Interviewer: What is the target, and where does the binder sit on it?

Designer: It is a peptidoglycan-binding domain-containing protein from Ottowia, possibly just one domain of it. The binder, a nanobody, is modelled against a patch of helices and adjoining loops. Every structure and outcome here is computed, and none is measured.

Interviewer: The target's sequence is: MVTAPLPGRPEPAPVVAPARLTLRDAQTRLNGMGYDAGPADGVVGRRTAAALRAFQRDHGLPDSGRLDEATRQALTAPR

The starting nanobody, numbered sequentially rather than by an antibody scheme, is: QVQLQESGGGLVQAGGSLRLSCAKSGRTLDILSMGWFRQAPGKEREFVAAIRWRDGKTNYADSVKGRFTILRDKGMNTAYLQMNSLEPEDTAVYYCAAYFLGPDGRSFRLFWGQGTQVTVSS

Each variant is made from the best design so far, the incumbent, and compared with it. What happens with the binder mutations Arg52 to Val and Phe111 to Ile?

Designer: Arg52, in the CDR2 loop, lies against target Gly34 and forms a salt bridge with target Asp58. Phe111, in CDR3, has no steady contact. The pair is predicted to be very harmful, leaving no reliable pose. Losing the arginine's contacts is the likelier cause, though neither mutation is isolated.

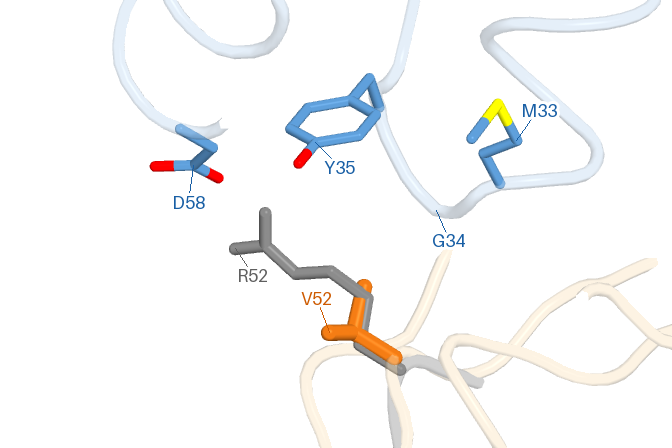
Arg52 to Val overlaid on the earlier pose near target Met33, Gly34, Tyr35 and Asp58, with the old side chain gray, the new one orange and target residues blue. These views use one predicted model apiece and draw its polar contacts as dashes; the text follows the consensus of the predictions, so the two can differ.

Interviewer: How about Phe108 to Asn with Arg109 to Tyr, both in CDR3?

Designer: Phe108 nestles against target Met33, Phe55, His59 and Ala74, while Arg109 grazes target Arg79. The combination is predicted to be harmless but no gain, so the incumbent stays. The pose shifts: Asn108 keeps Met33 and hydrogen bonds to Ala74's backbone, and Tyr109 rests on target Pro78. These contacts may offset the lost aromatic packing.

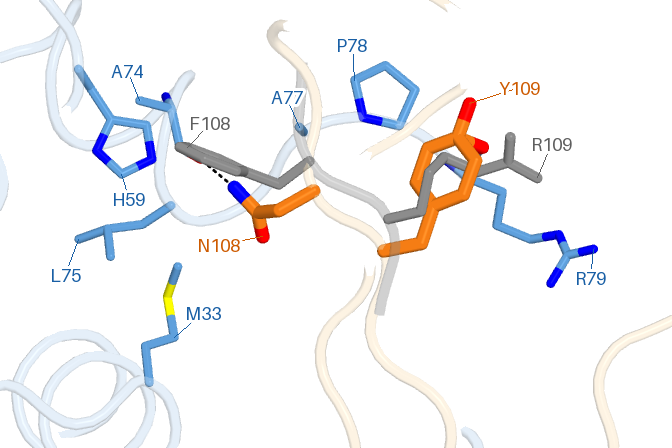
Phe108 to Asn and Arg109 to Tyr, with target Met33, Ala74, Pro78 and Arg79.

Interviewer: And Ala50 to Ile, in CDR2?

Designer: Ala50 sits directly on target Gly32. This mutation is expected to reduce affinity sharply, and the binder cannot be placed with confidence. Glycine lets a partner come right up to the backbone, so there is probably room for a methyl group but not a branched chain.

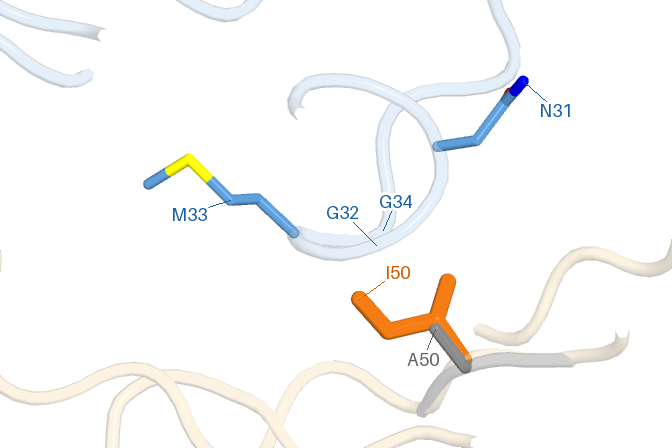
Ala50 to Ile overlaid on the earlier pose, beside target Asn31 through Gly34.

Interviewer: What does Phe108 to Glu do?

Designer: It replaces the ring lying against target Met33, Phe55, His59 and Ala74, and is predicted to be harmful. No dependable pose emerges. A carboxylate probably pays too much for shedding water on this largely nonpolar patch.

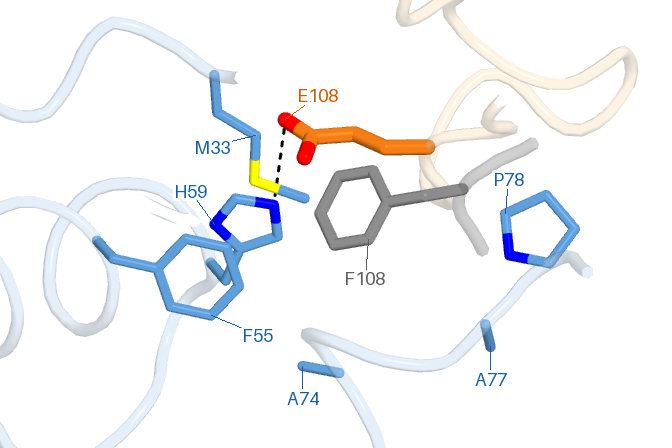
Phe108 to Glu, with target Met33, Phe55, His59 and Ala74.

Interviewer: What about Asn59 to Asp, in CDR2?

Designer: Asn59 hydrogen bonds to the side chain and backbone of target Asn31 and touches target Gly34 and Asp36. The swap is predicted to be very harmful, with no convincing pose. Aspartate has a similar shape, but it lacks the amide's hydrogen bond donor and may be repelled by Asp36.

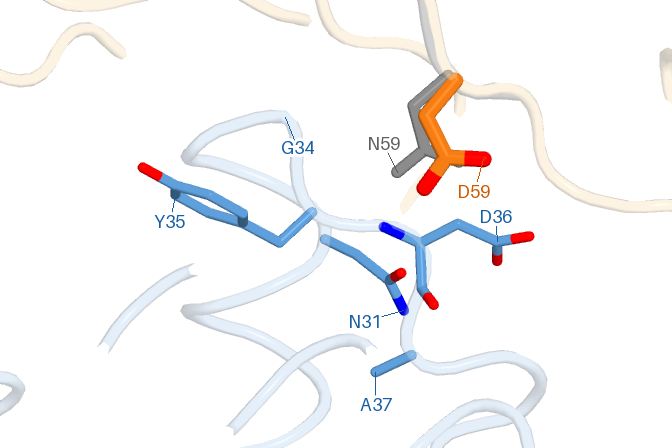
Asn59 to Asp overlaid on the earlier pose, near target Asn31, Gly34 and Asp36.

Interviewer: In CDR3, how does Tyr99 to Asp fare?

Designer: Tyr99 covers target Gly32 and Met33. A large reduction in affinity is expected, and the binder's placement becomes uncertain. A short, charged side chain is presumably a poor substitute for a broad ring on that surface.

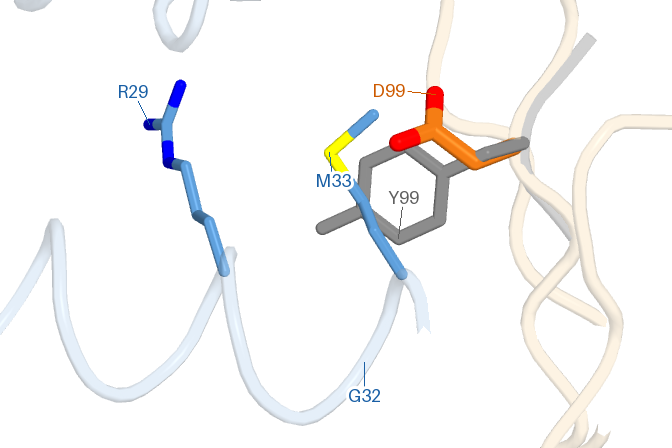
Tyr99 to Asp overlaid on the earlier pose, near target Arg29, Gly32 and Met33.

Interviewer: And Tyr99 to Met?

Designer: The same ring comes off target Gly32 and Met33, and this too is predicted to be very harmful, without a trustworthy pose. Hydrophobicity alone seems insufficient, so tyrosine's flat, rigid shape or its hydroxyl may matter.

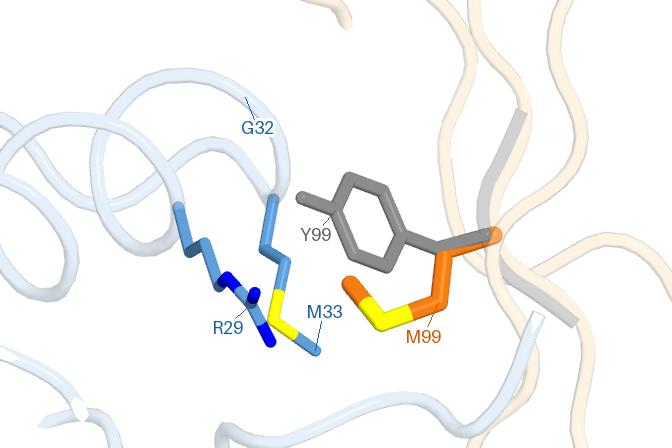
Tyr99 to Met overlaid on the earlier pose, near target Arg29, Gly32 and Met33.

Interviewer: What comes of Arg52 to Ser?

Designer: This removes the side chain that reaches target Gly34 and Asp58, and is expected to reduce affinity greatly. No reliable pose remains. Losing the arginine alone could therefore account for the earlier valine result, as both replacements lack its reach and charge.

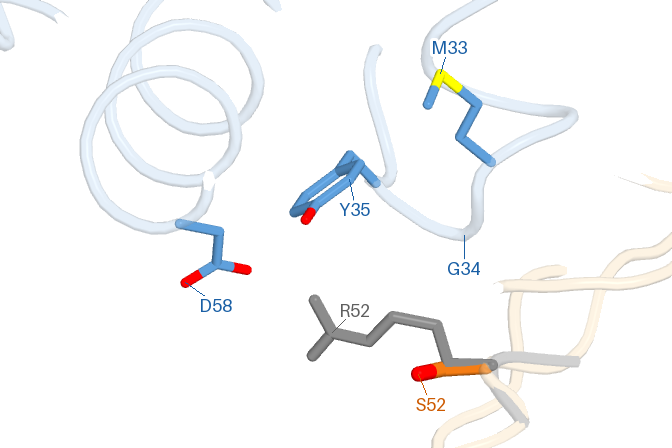
Arg52 to Ser overlaid on the earlier pose, near target Gly34, Tyr35 and Asp58.

Interviewer: How about Leu110 to Gly, in CDR3?

Designer: Leu110 only brushes target Ala77 and Arg79. Removing its side chain is predicted to be harmless, and the incumbent stands. Gly110 has no lasting contact, the pose shifts, and binder Arg52 picks up target Tyr35. The leucine apparently contributes little.

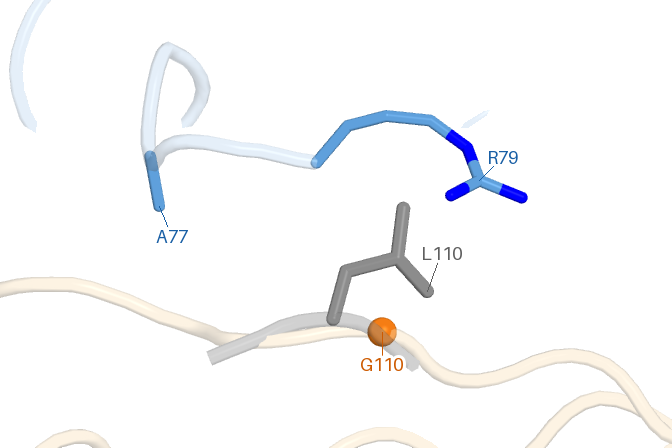
Leu110 to Gly, with target Ala77 and Arg79.

Interviewer: And Leu110 to Met?

Designer: Starting from the same glancing contacts with target Ala77 and Arg79, affinity is expected to stay about level, so the mutation is not kept. Met110 merely skims Ala77, suggesting that another nonpolar chain finds little to hold here.

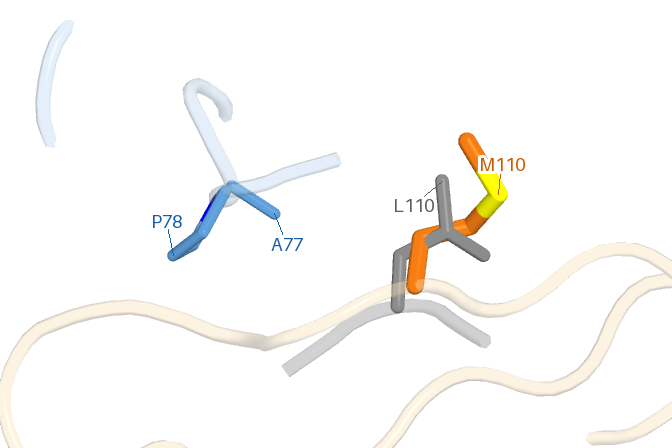
Leu110 to Met, with target Ala77 and Pro78.

Interviewer: What happens with Asp55 to Ser, in CDR2?

Designer: Binder Asp55 makes no steady contact with the target. The mutation is predicted to be helpful, and this variant becomes the incumbent. Ser55 makes none either, but binder Arg52 gains a hydrogen bond to the backbone of target Gly34 and packing against target Tyr35. The effect looks indirect: removing a nearby negative charge may free the arginine to settle onto the target.

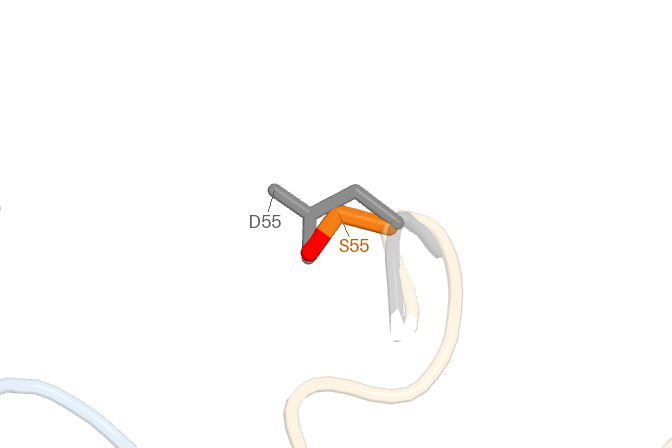
Asp55 to Ser, with the old binder overlaid on the new pose and no target residue close enough to draw.

Interviewer: What about Asn59 to Leu together with Leu110 to Glu?

Designer: In the incumbent, Asn59 hydrogen bonds to target Asn31 and touches target Gly34 and Asp36, while Leu110 has no stable partner. The pair is expected to enhance affinity, and both are carried forward with Ser55. Leu59 lies against all three of those residues, and Glu110 forms a salt bridge with target Arg29. Either mutation could supply the gain, but the hydrogen bond at 59 appears dispensable in this combination.

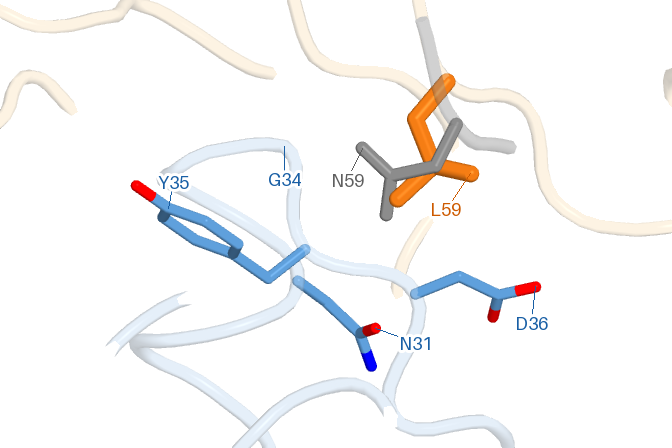
Asn59 to Leu, with target Asn31, Gly34, Tyr35 and Asp36.

Interviewer: How does Glu110 to Trp fare?

Designer: Glu110 holds that salt bridge with target Arg29, and replacing it is predicted to be very harmful. Trp110 settles on target Gly32, while binder Tyr99 loses its own contact there. Since glycine and methionine are tolerated in the starting design, the damage probably reflects the bulky ring displacing Tyr99 as well as the lost charge pair.

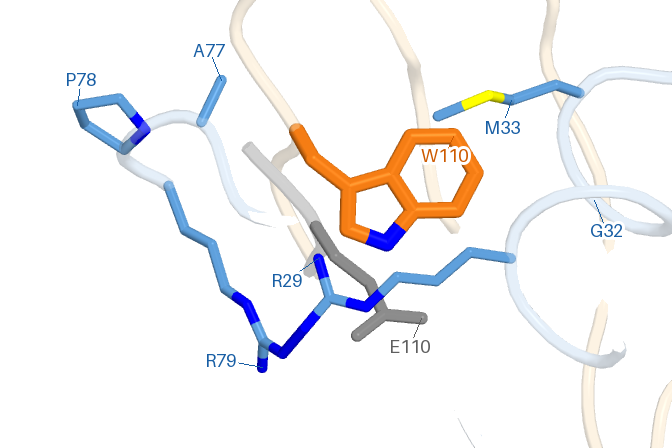
Glu110 to Trp, with target Arg29, Gly32, Met33 and Ala77.

Interviewer: In CDR1, what does Ser33 to Ala do?

Designer: Binder Ser33 hydrogen bonds to the backbone of target Gly32 and touches target Met33. The mutation is predicted to be harmless, though it is not adopted. Ala33 keeps the methionine contact without the hydrogen bond, and binder Ser107 now meets target Ala74. Either the hydroxyl adds little or the new contact compensates.

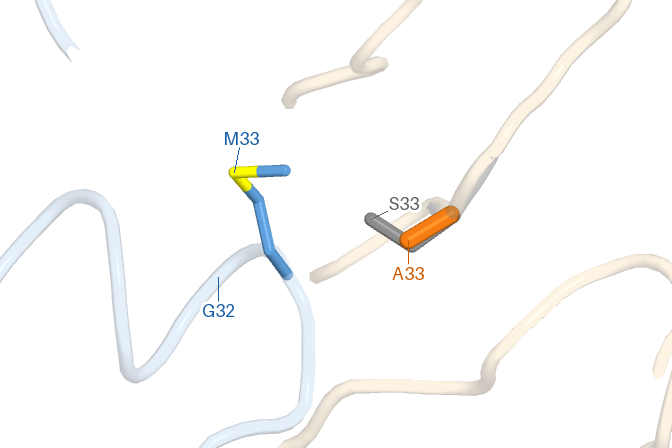
Ser33 to Ala, with the old binder overlaid on the new pose beside target Gly32 and Met33.

Interviewer: How about Arg52 to Phe with Phe108 to Tyr?

Designer: Arg52 now bonds to target Gly34's backbone, lies along target Gly34 and Tyr35, and pairs with target Asp58. Phe108 touches target Met33 and Leu75. Together the mutations are expected to reduce affinity severely, and no credible pose results. Phenylalanine cannot reproduce arginine's polar contacts, which may be explanation enough, so the effect of Tyr108 stays unknown.

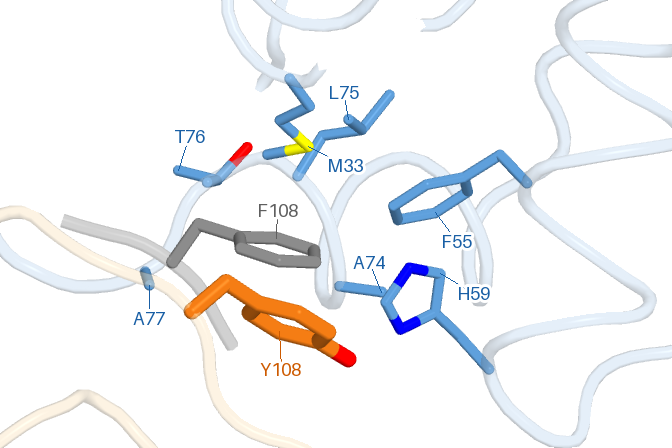
Phe108 to Tyr, with target Met33, Phe55, His59 and Leu75.

Interviewer: And Arg52 to Phe with Arg109 to Phe?

Designer: Arg52 has those same contacts with target Gly34, Tyr35 and Asp58, whereas Arg109 only skirts target Ala77, Pro78 and Arg79. This variant is predicted to be very harmful, again with no settled pose. Phe52 is not isolated, but every variant lacking Arg52 fares badly, making that loss the main suspect.

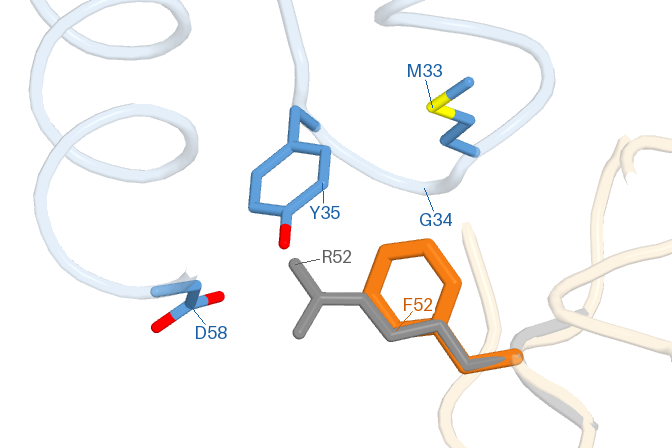
Arg52 to Phe overlaid on the earlier pose, near target Gly34, Tyr35 and Asp58.

Interviewer: What comes of Phe108 to Val?

Designer: The incumbent's Phe108 rests on target Met33 and Leu75. Valine is expected to enhance affinity, giving a new incumbent. Val108 touches target Met33 and Phe55, and its backbone hydrogen bonds to the backbones of target Ala74 and Ala77. Binder Arg106 adds a backbone hydrogen bond to target His59, and binder Ser107 meets Ala74. A smaller nonpolar side chain probably lets CDR3 draw close enough for its main chain to engage.

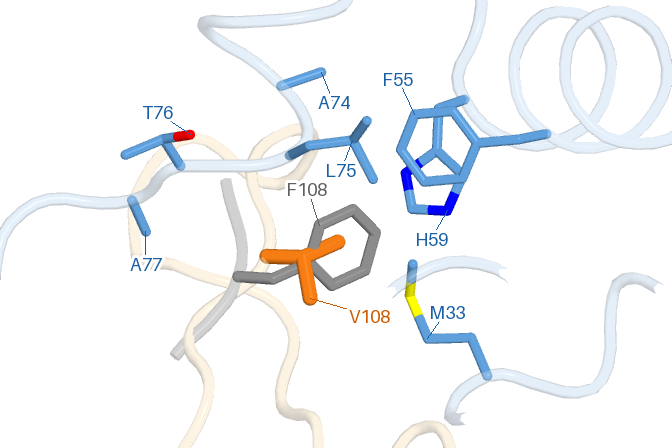
Phe108 to Val, with target Met33, Phe55, His59, Ala74 and Ala77.

Interviewer: What about Ser33 to Leu?

Designer: Binder Ser33 still bonds to target Gly32's backbone and touches target Met33. Leucine is predicted to be very harmful, and the binder has no clear placement. With alanine tolerated, crowding is a likelier cause than the missing hydrogen bond.

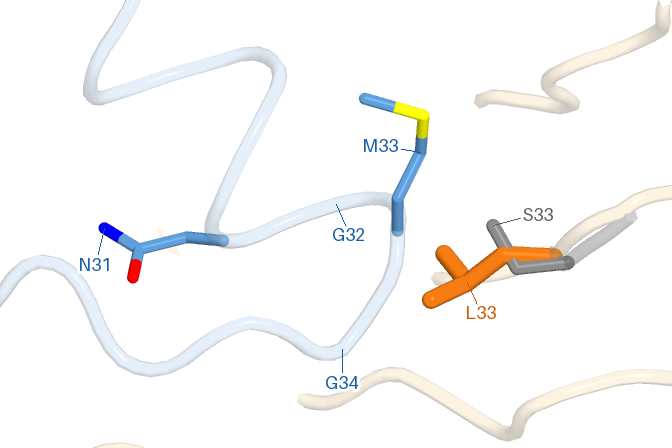
Ser33 to Leu overlaid on the earlier pose, beside target Asn31 through Gly34.

Interviewer: Which design comes out best overall?

Designer: The one carrying Asp55 to Ser, Asn59 to Leu, Phe108 to Val and Leu110 to Glu. It is predicted to be far better than the start, with a confidently modelled interface. Its sequence is: QVQLQESGGGLVQAGGSLRLSCAKSGRTLDILSMGWFRQAPGKEREFVAAIRWRSGKTLYADSVKGRFTILRDKGMNTAYLQMNSLEPEDTAVYYCAAYFLGPDGRSVREFWGQGTQVTVSS

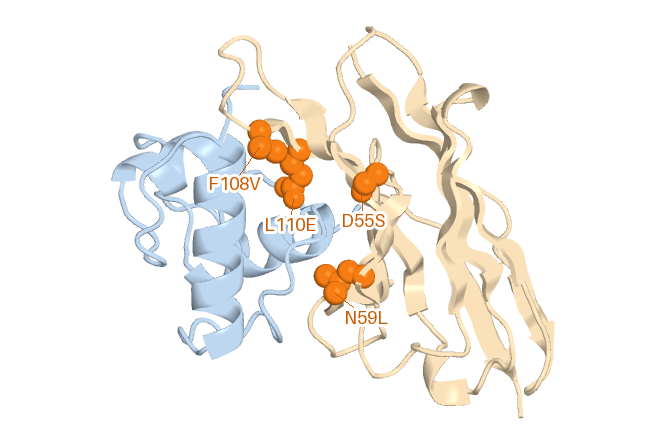
The final complex, with the target pale blue, the binder pale orange and side chains that differ from the start as orange spheres.

Interviewer: So what does this target want from a binder?

Designer: The predictions favor a close fit around the target's stretch from Asn31 to Asp36. That means small side chains at binder positions 33 and 50, tyrosine at 99 and arginine at 52. In the final model, Arg52 engages target Gly34 and Tyr35 without the Asp58 salt bridge, so its value seems to go beyond charge pairing. Nearby, serine is favored over aspartate at binder position 55.

Leucine at 59 and glutamate at 110 are favored as a pair, one packing beside target Asn31 and the other meeting target Arg29. At 108, compact, nonpolar valine suits target Met33 and Phe55 while allowing backbone hydrogen bonds. The framework also takes part, though no variant tests it: binder Phe37 and Phe47 cover target Thr28, Asn31 and Gly32, and binder Glu44 pairs with target Arg24.

On the binder, the predictions argue against bulk at 33 or 50, negative charge at 59 or 108, tryptophan at 110, and giving up Arg52 or Tyr99.